Side-chain replacements in an antibody Fv directed at a macro domain protein

The target is a macro domain-containing protein from Silvanigrellales.

Target sequence: MLFQIVENIFDLYPEAVAHPVNSIGLSHDLLSKKIKRIWPDYYRDYARACLRKHLEPYRCYHYQINALFGTNHIMTMTIRNNWQEKLKQESMRETIQSFIQQCHEQKITTVAIPIIESVPQKWLESEIENEAKKYYHNTLNTVYLFNNC

Starting Fv, numbered sequentially along each of its heavy (H:) and light (L:) chains: VH: EVQLLESGGGLVQPGGSLRLSCAASGFTFSSFNFSWVRQAPGKGLEWVSSINKDGSQIYYADSVKGRFTISRDNSKNTLYLQMNSLRAEDTAVYYCARFGEPLILGEDDRPVWGQGTTVTVSS VL: QAVLTQPASLSASPGASASLTCTLRSGISVGIKIIYWYQQKPGSPPQYLLRYFSDQIKQQGSGVPSRFSGSKDASANAGILLISGLQSEDEADYYCMIIHDNEIVFGGGTKLTVL

Modelled complex:
Amino acid sequence: MLFQIVENIFDLYPEAVAHPVNSIGLSHDLLSKKIKRIWPDYYRDYARACLRKHLEPYRCYHYQINALFGTNHIMTMTIRNNWQEKLKQESMRETIQSFIQQCHEQKITTVAIPIIESVPQKWLESEIENEAKKYYHNTLNTVYLFNNC
Amino acid sequence: EVQLLESGGGLVQPGGSLRLSCAASGFTFSSFNFSWVRQAPGKGLEWVSSINKDGSQIYYADSVKGRFTISRDNSKNTLYLQMNSLRAEDTAVYYCARFGEPLILGEDDRPVWGQGTTVTVSS
Amino acid sequence: QAVLTQPASLSASPGASASLTCTLRSGISVGIKIIYWYQQKPGSPPQYLLRYFSDQIKQQGSGVPSRFSGSKDASANAGILLISGLQSEDEADYYCMIIHDNEIVFGGGTKLTVL
């Protein structure tokens, strides 16, 4: 599996973009503001799901976008239960398991994941590879890591 | 064995209509966007139109807006171009093409061109 | 102003190298674009050669020899197709392409002559 760090990921039209969030409160960080500007319908539906408590913690949810070129999938990753929770390795592993399952079900080959400061990159890469190996005919082969601060 | 095969070209008078078809084989048609690209005799490549995977997003070059309609039938693995109000400047070889997603680097997602079908608009 | 500009023609000797340029319009940075390259011989459809964003993010087309390579010249705001060890069969038209504002944009093409 290929892992690459990139800049200006939104100008490169990634097939899928991961959106790390918490389960109970709306995300307003710099990435979430860019996502809201670029994909307002996604953010509206994400916000509705969040306020209705439809987002369980440590899961991945798929949102379909029908773009001509560019992103067709947003992968909402509930990496925290709430704003105050410190990111735990076991919680992140559960989220990665759900994330890889969604990538498999949606036949996603390429995903852009924002760099999360408290998540060691080598650990993340290893967990993604180990989980993807559990799937027969896994389609995910490329992960772009990006810093959008 | 990925193949795109255009058909429906021919000779037509100005103001006439033609419908081009592009039959796809050897890959999952519904997983790709598609484009029509034309090339006038002795000229370069000109993008005409594009359609996304489910047909919900469609774009046209300014030169064909209002006259051409792109469509797809995912159940038949076929792309279409309906051309109305044809003009002499529409004379070209018309290619269908799969360009894929820019950052999907697998060989199964590589750009692929059809063989082309010739449209001649002449009095 | 054209979005992509290619020289109309280029000549080079067998065994030499050819550097084909694709210059982006002012206001569009080559640094954020993936540059696609196609070869077209008379009477044939275009054939995909390669695409290039960076040395880490690039793809060679199936069956395309390694003597074809992509690069960028940031100071000239241009994509580059390098063809080394030129052979007579490399004589063709070469087109660059980008995706810009949800549209596909082609360069005007370069006719490469191998003398």
């Amino acid at each position: 599996m290929l892992f690459q760090i990139v800049e200006n990921i939104f100008d490169l039209y990634p097939e899928a973009v991961a959106h790390p969030v918490n389960s109970i409160g709306l995300s307003h960080d710099l990435l979430s503001k860019k996502i809201k500007r670029i994909w307002p319908d996604y953010y509206r539906d994400y916000a509705r799901a969040c306020l209705r408590k439809h987002l369980e913690p440590y899961r991945c949810y798929h949102y379909q976008i029908n773009a001509l070129f560019g992103t067709n999938h947003i992968m909402t990753m509930t990496i925290r239960n709430n704003w105050q929770e410190k990111l735990k390795q076991e919680s992140m592993r559960e989220t990665i398991q759900s994330f890889i399952q969604q990538c498999h079900e949606q036949k996603i080959t390429t995903v852009a994941i924002p760099i999360i400061e408290s998540v060691p990159q080598k650990w993340l890469e290893s967990e993604i590879e180990n989980e993807a190996k559990k799937y027969y005919h896994n389609t995910l082969n490329t992960v772009y890591l990006f810093n959008n601060c | 064995e990925v193949q795109l095969l255009e058909s429906g070209g021919g000779l037509v008078q100005p103001g006439g209509s033609l419908r081009l078809s592009c039959a796809a084989s050897g890959f999952t048609f519904s997983s790709f966007n598609f484009s029509w690209v034309r090339q006038a005799p002795g000229k370069g490549l000109e993008w005409v139109s594009s359609i996304n995977k489910d047909g919900s997003q469609i774009y046209y070059a300014d030169s064909v807006k209002g006259r051409f309609t792109i469509s797809r039938d995912n159940s038949k693995n076929t792309l279409y171009l309906q051309m109305n109000s044809l003009r002499a400047e529409d004379t070209a070889v018309y290619y269908c093409a799969r360009f894929g997603e820019p950052l999907i680097l697998g060989e199964d997602d590589r750009p692929v061109w059809g063989q082309g079908t010739t449209v001649t608009v002449s009095s | 102003q054209a979005v992509l500009t290619q020289p109309a023609s280029l000549s080079a000797s067998p065994g030499a190298s050819a550097s084909l340029t694709c210059t982006l319009r002012s206001g569009i940075s080559v640094g954020i674009k993936i540059i696609y390259w196609y070869q077209q011989k008379p009477g044939s459809p275009p054939q995909y050669l390669l695409r290039y964003f960076s040395d880490q993010i690039k793809q060679q087309g199936s069956g395309v020899p390694s003597r074809f390579s992509g690069s960028k010249d940031a100071s000239a705001n241009a994509g580059i197709l390098l063809i080394s060890g030129l052979q007579s069969e490399d004589e063709a038209d070469y087109y660059c392409m980008i995706i810009h504002d949800n549209e596909i944009v082609f360069g005007g093409g370069t006719k490469l002559t191998v003398l």

Every structure and outcome here is a computed prediction, and none has been tested by experiment.

The first mutant, L:p.Ile104Leu, is disfavored by the calculation relative to the starting design. L:Ile104, in CDR-L3, rests against target Phe69. With leucine there is no reliable model of the complex, so the new contacts are unknown. Because the two side chains are isomers, shape is a likelier cause than size. The starting design remains the incumbent, the best so far and the parent of the next mutant.

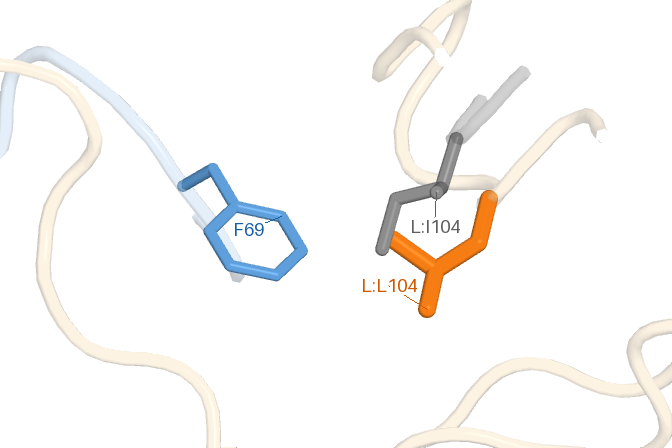
L:p.Ile104Leu beside target Phe69, with the old side chain in gray, the new one in orange and the target residue in blue. Dashes in these pictures mark polar contacts in a single prediction; some don't hold up in repeat predictions, and the text doesn't count them.

The replacement H:p.Ile104Asn, in CDR-H3, is strongly favored. Isoleucine lays a hydrocarbon side chain against target Glu15, whereas asparagine hydrogen-bonds to target Glu15, Thr109 and Thr110. An amide can both donate and accept hydrogen bonds, which probably suits this patch of carboxylate and hydroxyl groups. The gain comes even though H:Asn52 loses its bond to the backbone of target Asn66 and L:Ile32 leaves target Asn8. This mutant becomes the incumbent.

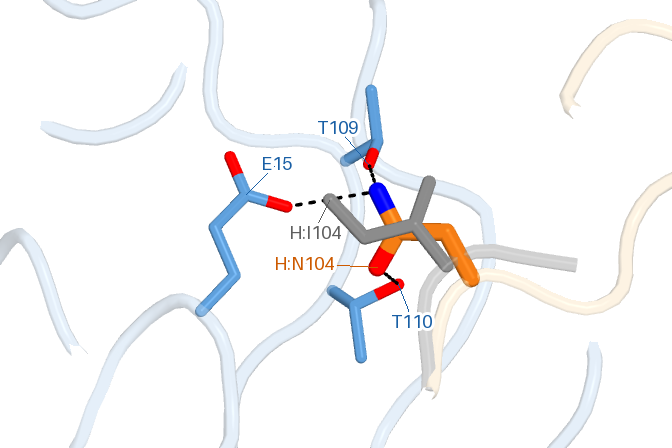
H:p.Ile104Asn with target Glu15, Thr109 and Thr110.

The calculation disfavors H:p.Asn33Gln, in CDR-H1. The asparagine hydrogen-bonds to the backbone of target Leu68, while the glutamine lies against target Phe69 without that bond. The extra methylene seems to carry the amide past its backbone partner, and H:Asn33 is retained.

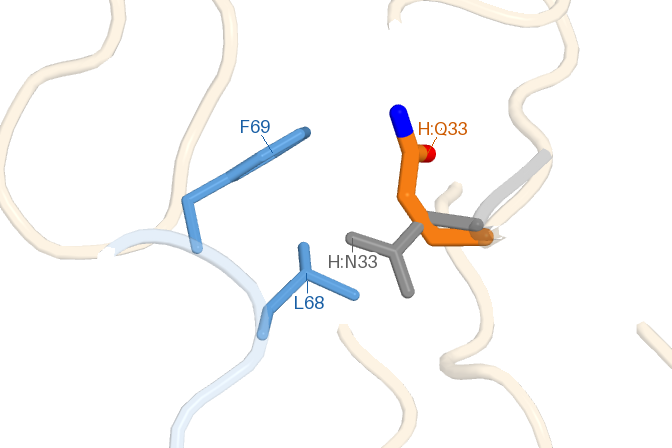
H:p.Asn33Gln with target Leu68 and Phe69.

H:p.Asp109Glu, in CDR-H3, is neither favored nor disfavored. The aspartate only grazes target Asn141, and the glutamate only grazes target Thr109. Nearby, H:Asn104 exchanges its hydrogen bond to target Glu15 for one to target Asn141, and H:Glu101 comes up against the like-charged Glu15. These shifts may offset one another, and the incumbent stands.

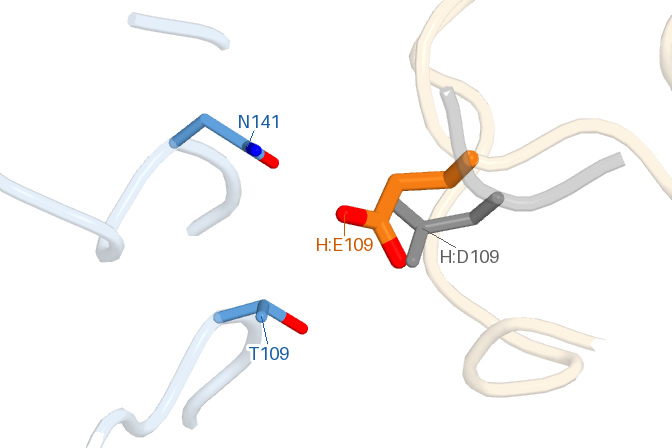
H:p.Asp109Glu with target Thr109 and Asn141.

In the same loop, H:p.Leu105Thr is strongly disfavored and is set aside. The leucine makes only marginal contact with target Tyr144, yet the threonine mutant cannot be placed on the target with confidence. The contacts do not explain so large an effect. One possibility is that leucine supports the shape of the loop in a way that a small, β-branched residue cannot.

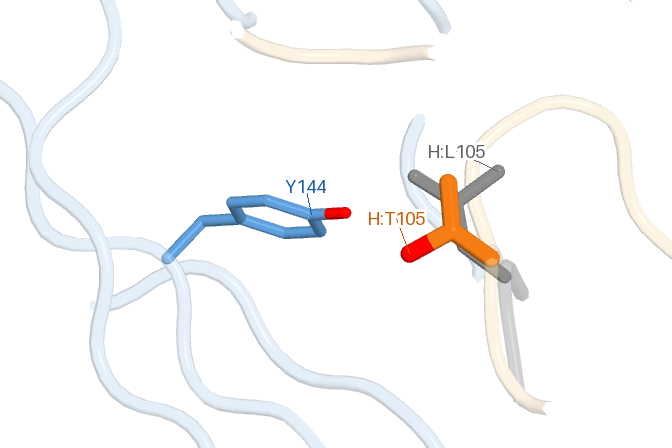
H:p.Leu105Thr with target Tyr144.

The mutant H:p.Asn104Tyr is strongly disfavored by the calculation. The tyrosine leans on target Thr109 and Asn141 but makes none of the asparagine's hydrogen bonds to target Glu15, Thr109 and Thr110. As with the original isoleucine, packing appears to be a poor substitute for polar pairing at this site.

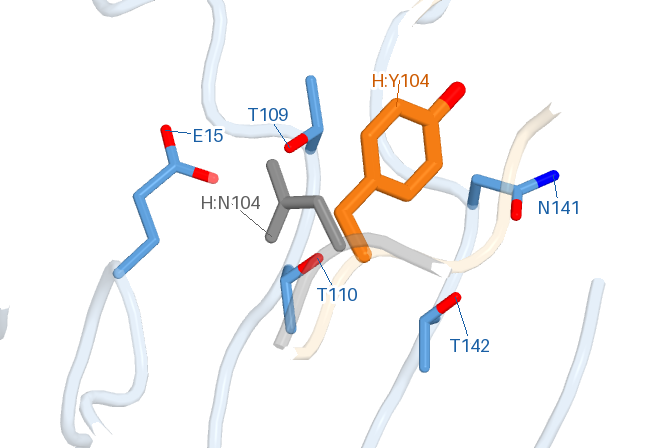
H:p.Asn104Tyr among target Glu15, Thr109, Thr110, Asn141 and Thr142.

H:p.Asn104Gln is disfavored, though less severely. Glutamine keeps the amide and the bonds to target Glu15 and Thr109, but loses the bond to target Thr110. The functional group is unchanged, so the longer reach is the probable fault.

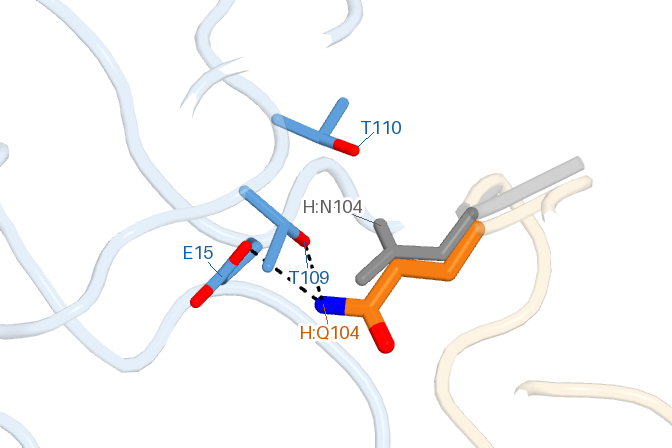
H:p.Asn104Gln with target Glu15, Thr109 and Thr110.

The calculation disfavors H:p.Asn104Thr as well. Threonine hydrogen-bonds to target Thr109 and Thr110 and sits against the former, but does not bond to target Glu15. Elsewhere, H:Gln57 loses contact with target Ala67. Threonine and glutamine each satisfy part of the polar patch, which suggests that asparagine is preferred because it spans the whole. The incumbent keeps H:Asn104.

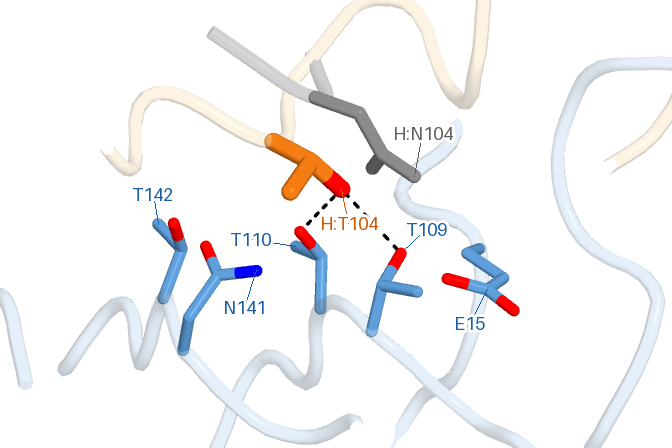
H:p.Asn104Thr among target Glu15, Thr109, Thr110, Asn141 and Thr142.

The double mutant H:p.Pro102Ser/L:p.Ile104Glu is strongly disfavored, and neither replacement is kept. In the incumbent, H:Pro102 of CDR-H3 has no persistent contact with the target, and L:Ile104 lies against target Phe69. The mutant yields no dependable pose. Losing proline could loosen the loop, and a carboxylate is a poor partner for a phenyl ring, but the two effects cannot be separated here.

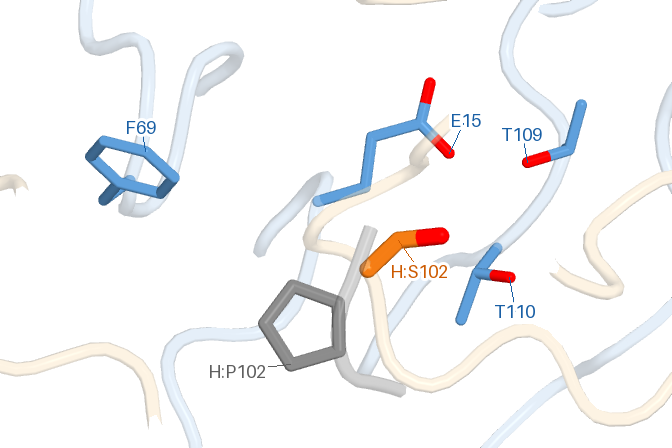
H:p.Pro102Ser with target Glu15, Phe69, Thr109 and Thr110.

L:p.Ile104Leu, now made in the incumbent that carries H:Asn104, is again disfavored. This time leucine is modelled against target Phe69, as isoleucine is, while H:Asn104 loses its bond to target Glu15. Different branching might shift how the Fv sits on the target, although the local contact alone does not account for the result. Isoleucine stays.

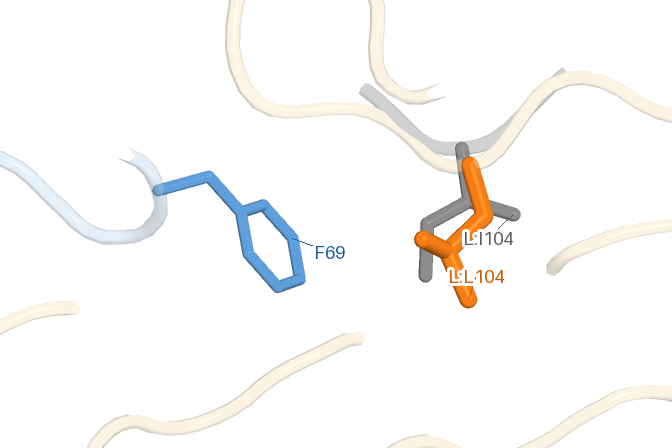
L:p.Ile104Leu next to target Phe69.

In CDR-L2, L:p.Ile57Phe is strongly disfavored by the calculation. The isoleucine contacts target Val6, whereas the phenylalanine settles against target Tyr144. The backbone of neighboring L:Gln56 loses its hydrogen bond to target Gln4, and H:Asn104 loses its bond to target Glu15. The larger ring seems to find its contact at the cost of disturbing others, and the incumbent is unchanged.

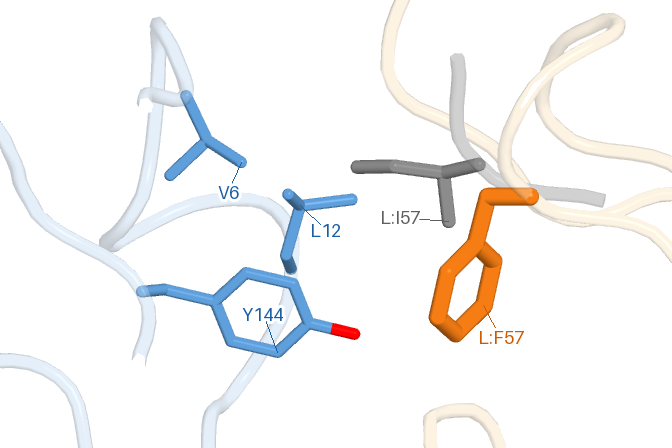
L:p.Ile57Phe with target Val6, Leu12 and Tyr144.

H:p.Glu101Asn, in CDR-H3, is favored and becomes the incumbent. The glutamate only skirts target Leu68, Phe69, Gly70 and Asn72. The asparagine hydrogen-bonds to the backbone of target Tyr13 and lies against target Glu15, although H:Gln57 gives up its contact with target Ala67. A neutral amide can presumably approach Glu15 without the repulsion that a carboxylate would meet, and it can also donate to backbone carbonyls.

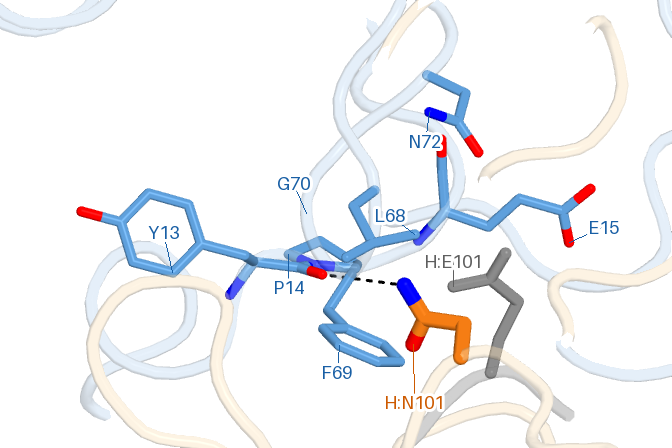
H:p.Glu101Asn with target Tyr13 to Glu15, Leu68 to Gly70, and Asn72.

The pair H:p.Asn104Ser/H:p.Leu105Phe is strongly disfavored and is not carried forward. Serine retains the hydrogen bond to target Thr110 but not those to target Glu15 and Thr109. Phenylalanine, like leucine, scarcely reaches target Tyr144. The lost bonds fit the pattern of other replacements of H:Asn104, but H:Leu105 is itself sensitive to change, so either replacement or both may be responsible.

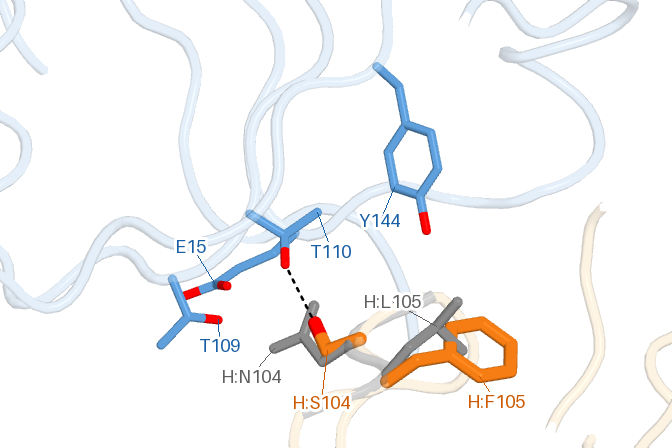
H:p.Asn104Ser/H:p.Leu105Phe with target Glu15, Thr109, Thr110 and Tyr144.

H:p.Asp54Asn/L:p.Ile32Asp is favored by the calculation, and both replacements enter the incumbent. In CDR-H2, H:Asp54 only brushes target Asn66, whereas H:Asn54 hydrogen-bonds to it. In CDR-L1, L:Ile32 rests on target Asp11, whereas L:Asp32 has just a glancing contact with target Leu12. In addition, H:Asn33 gains contact with target Phe69, and H:Asn101 gains bonds to the backbone of target Phe69 and Gly70. The heavy chain appears to sit more snugly on this target loop, but neither replacement can be credited alone.

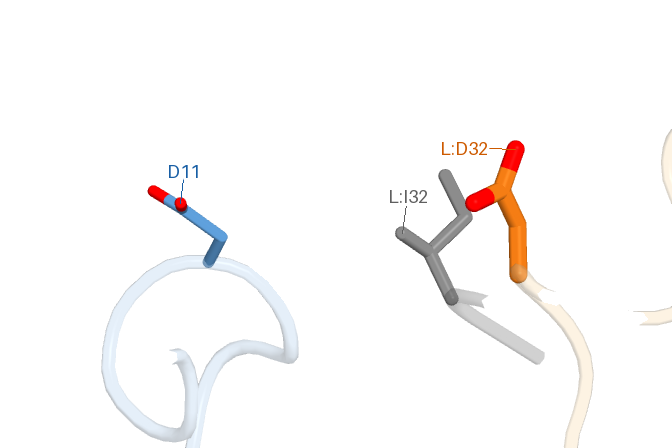
L:p.Ile32Asp with target Asp11.

This incumbent is the best design of the series. It carries H:p.Asp54Asn/H:p.Glu101Asn/H:p.Ile104Asn/L:p.Ile32Asp, is strongly favored over the starting design, and has a confidently predicted interface.

Final sequence: VH: EVQLLESGGGLVQPGGSLRLSCAASGFTFSSFNFSWVRQAPGKGLEWVSSINKNGSQIYYADSVKGRFTISRDNSKNTLYLQMNSLRAEDTAVYYCARFGNPLNLGEDDRPVWGQGTTVTVSS VL: QAVLTQPASLSASPGASASLTCTLRSGISVGDKIIYWYQQKPGSPPQYLLRYFSDQIKQQGSGVPSRFSGSKDASANAGILLISGLQSEDEADYYCMIIHDNEIVFGGGTKLTVL

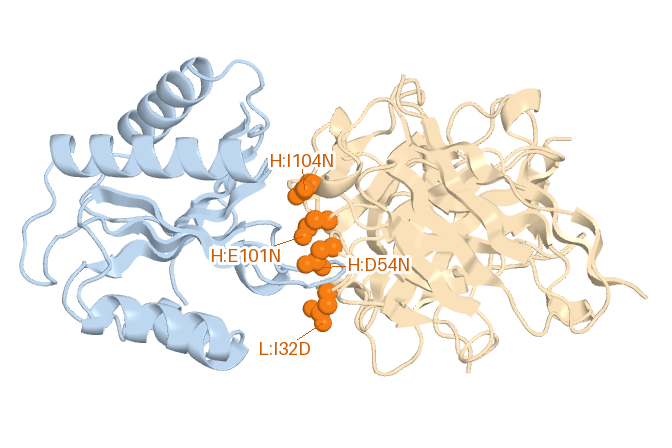
The whole final complex, with the target in pale blue, the Fv in pale orange and the side chains that differ from the start as orange spheres.

The predictions favor a binder that meets the polar parts of this target with short, neutral amides. The clearest case is H:Asn104, which bridges target Glu15, Thr109 and Thr110 and is preferred to isoleucine, tyrosine, glutamine and threonine. H:Asn101 and H:Asn33 bond to the target backbone, the former at Tyr13, Phe69 and Gly70 and the latter at Leu68, while H:Asn52 and H:Asn54 engage target Asn66.

Nonpolar contacts complete the modelled interface. Target Phe69 is met by L:Ile99 and by L:Ile104, where isoleucine is preferred even to leucine, and target Val6 is met by L:Ile57. H:Leu103 covers target Ile9, Leu12 and Pro14, L:Phe53 meets target Leu12, and H:Tyr59 lies on target Leu68, although these binder positions, like L:Ile99, are not varied here. The predictions argue against lengthening the amides of H:Asn33 and H:Asn104, placing an acid at H:101 near target Glu15, and putting an aromatic ring at H:104 or L:57. They also favor keeping H:Leu105, despite its slight contact with the target.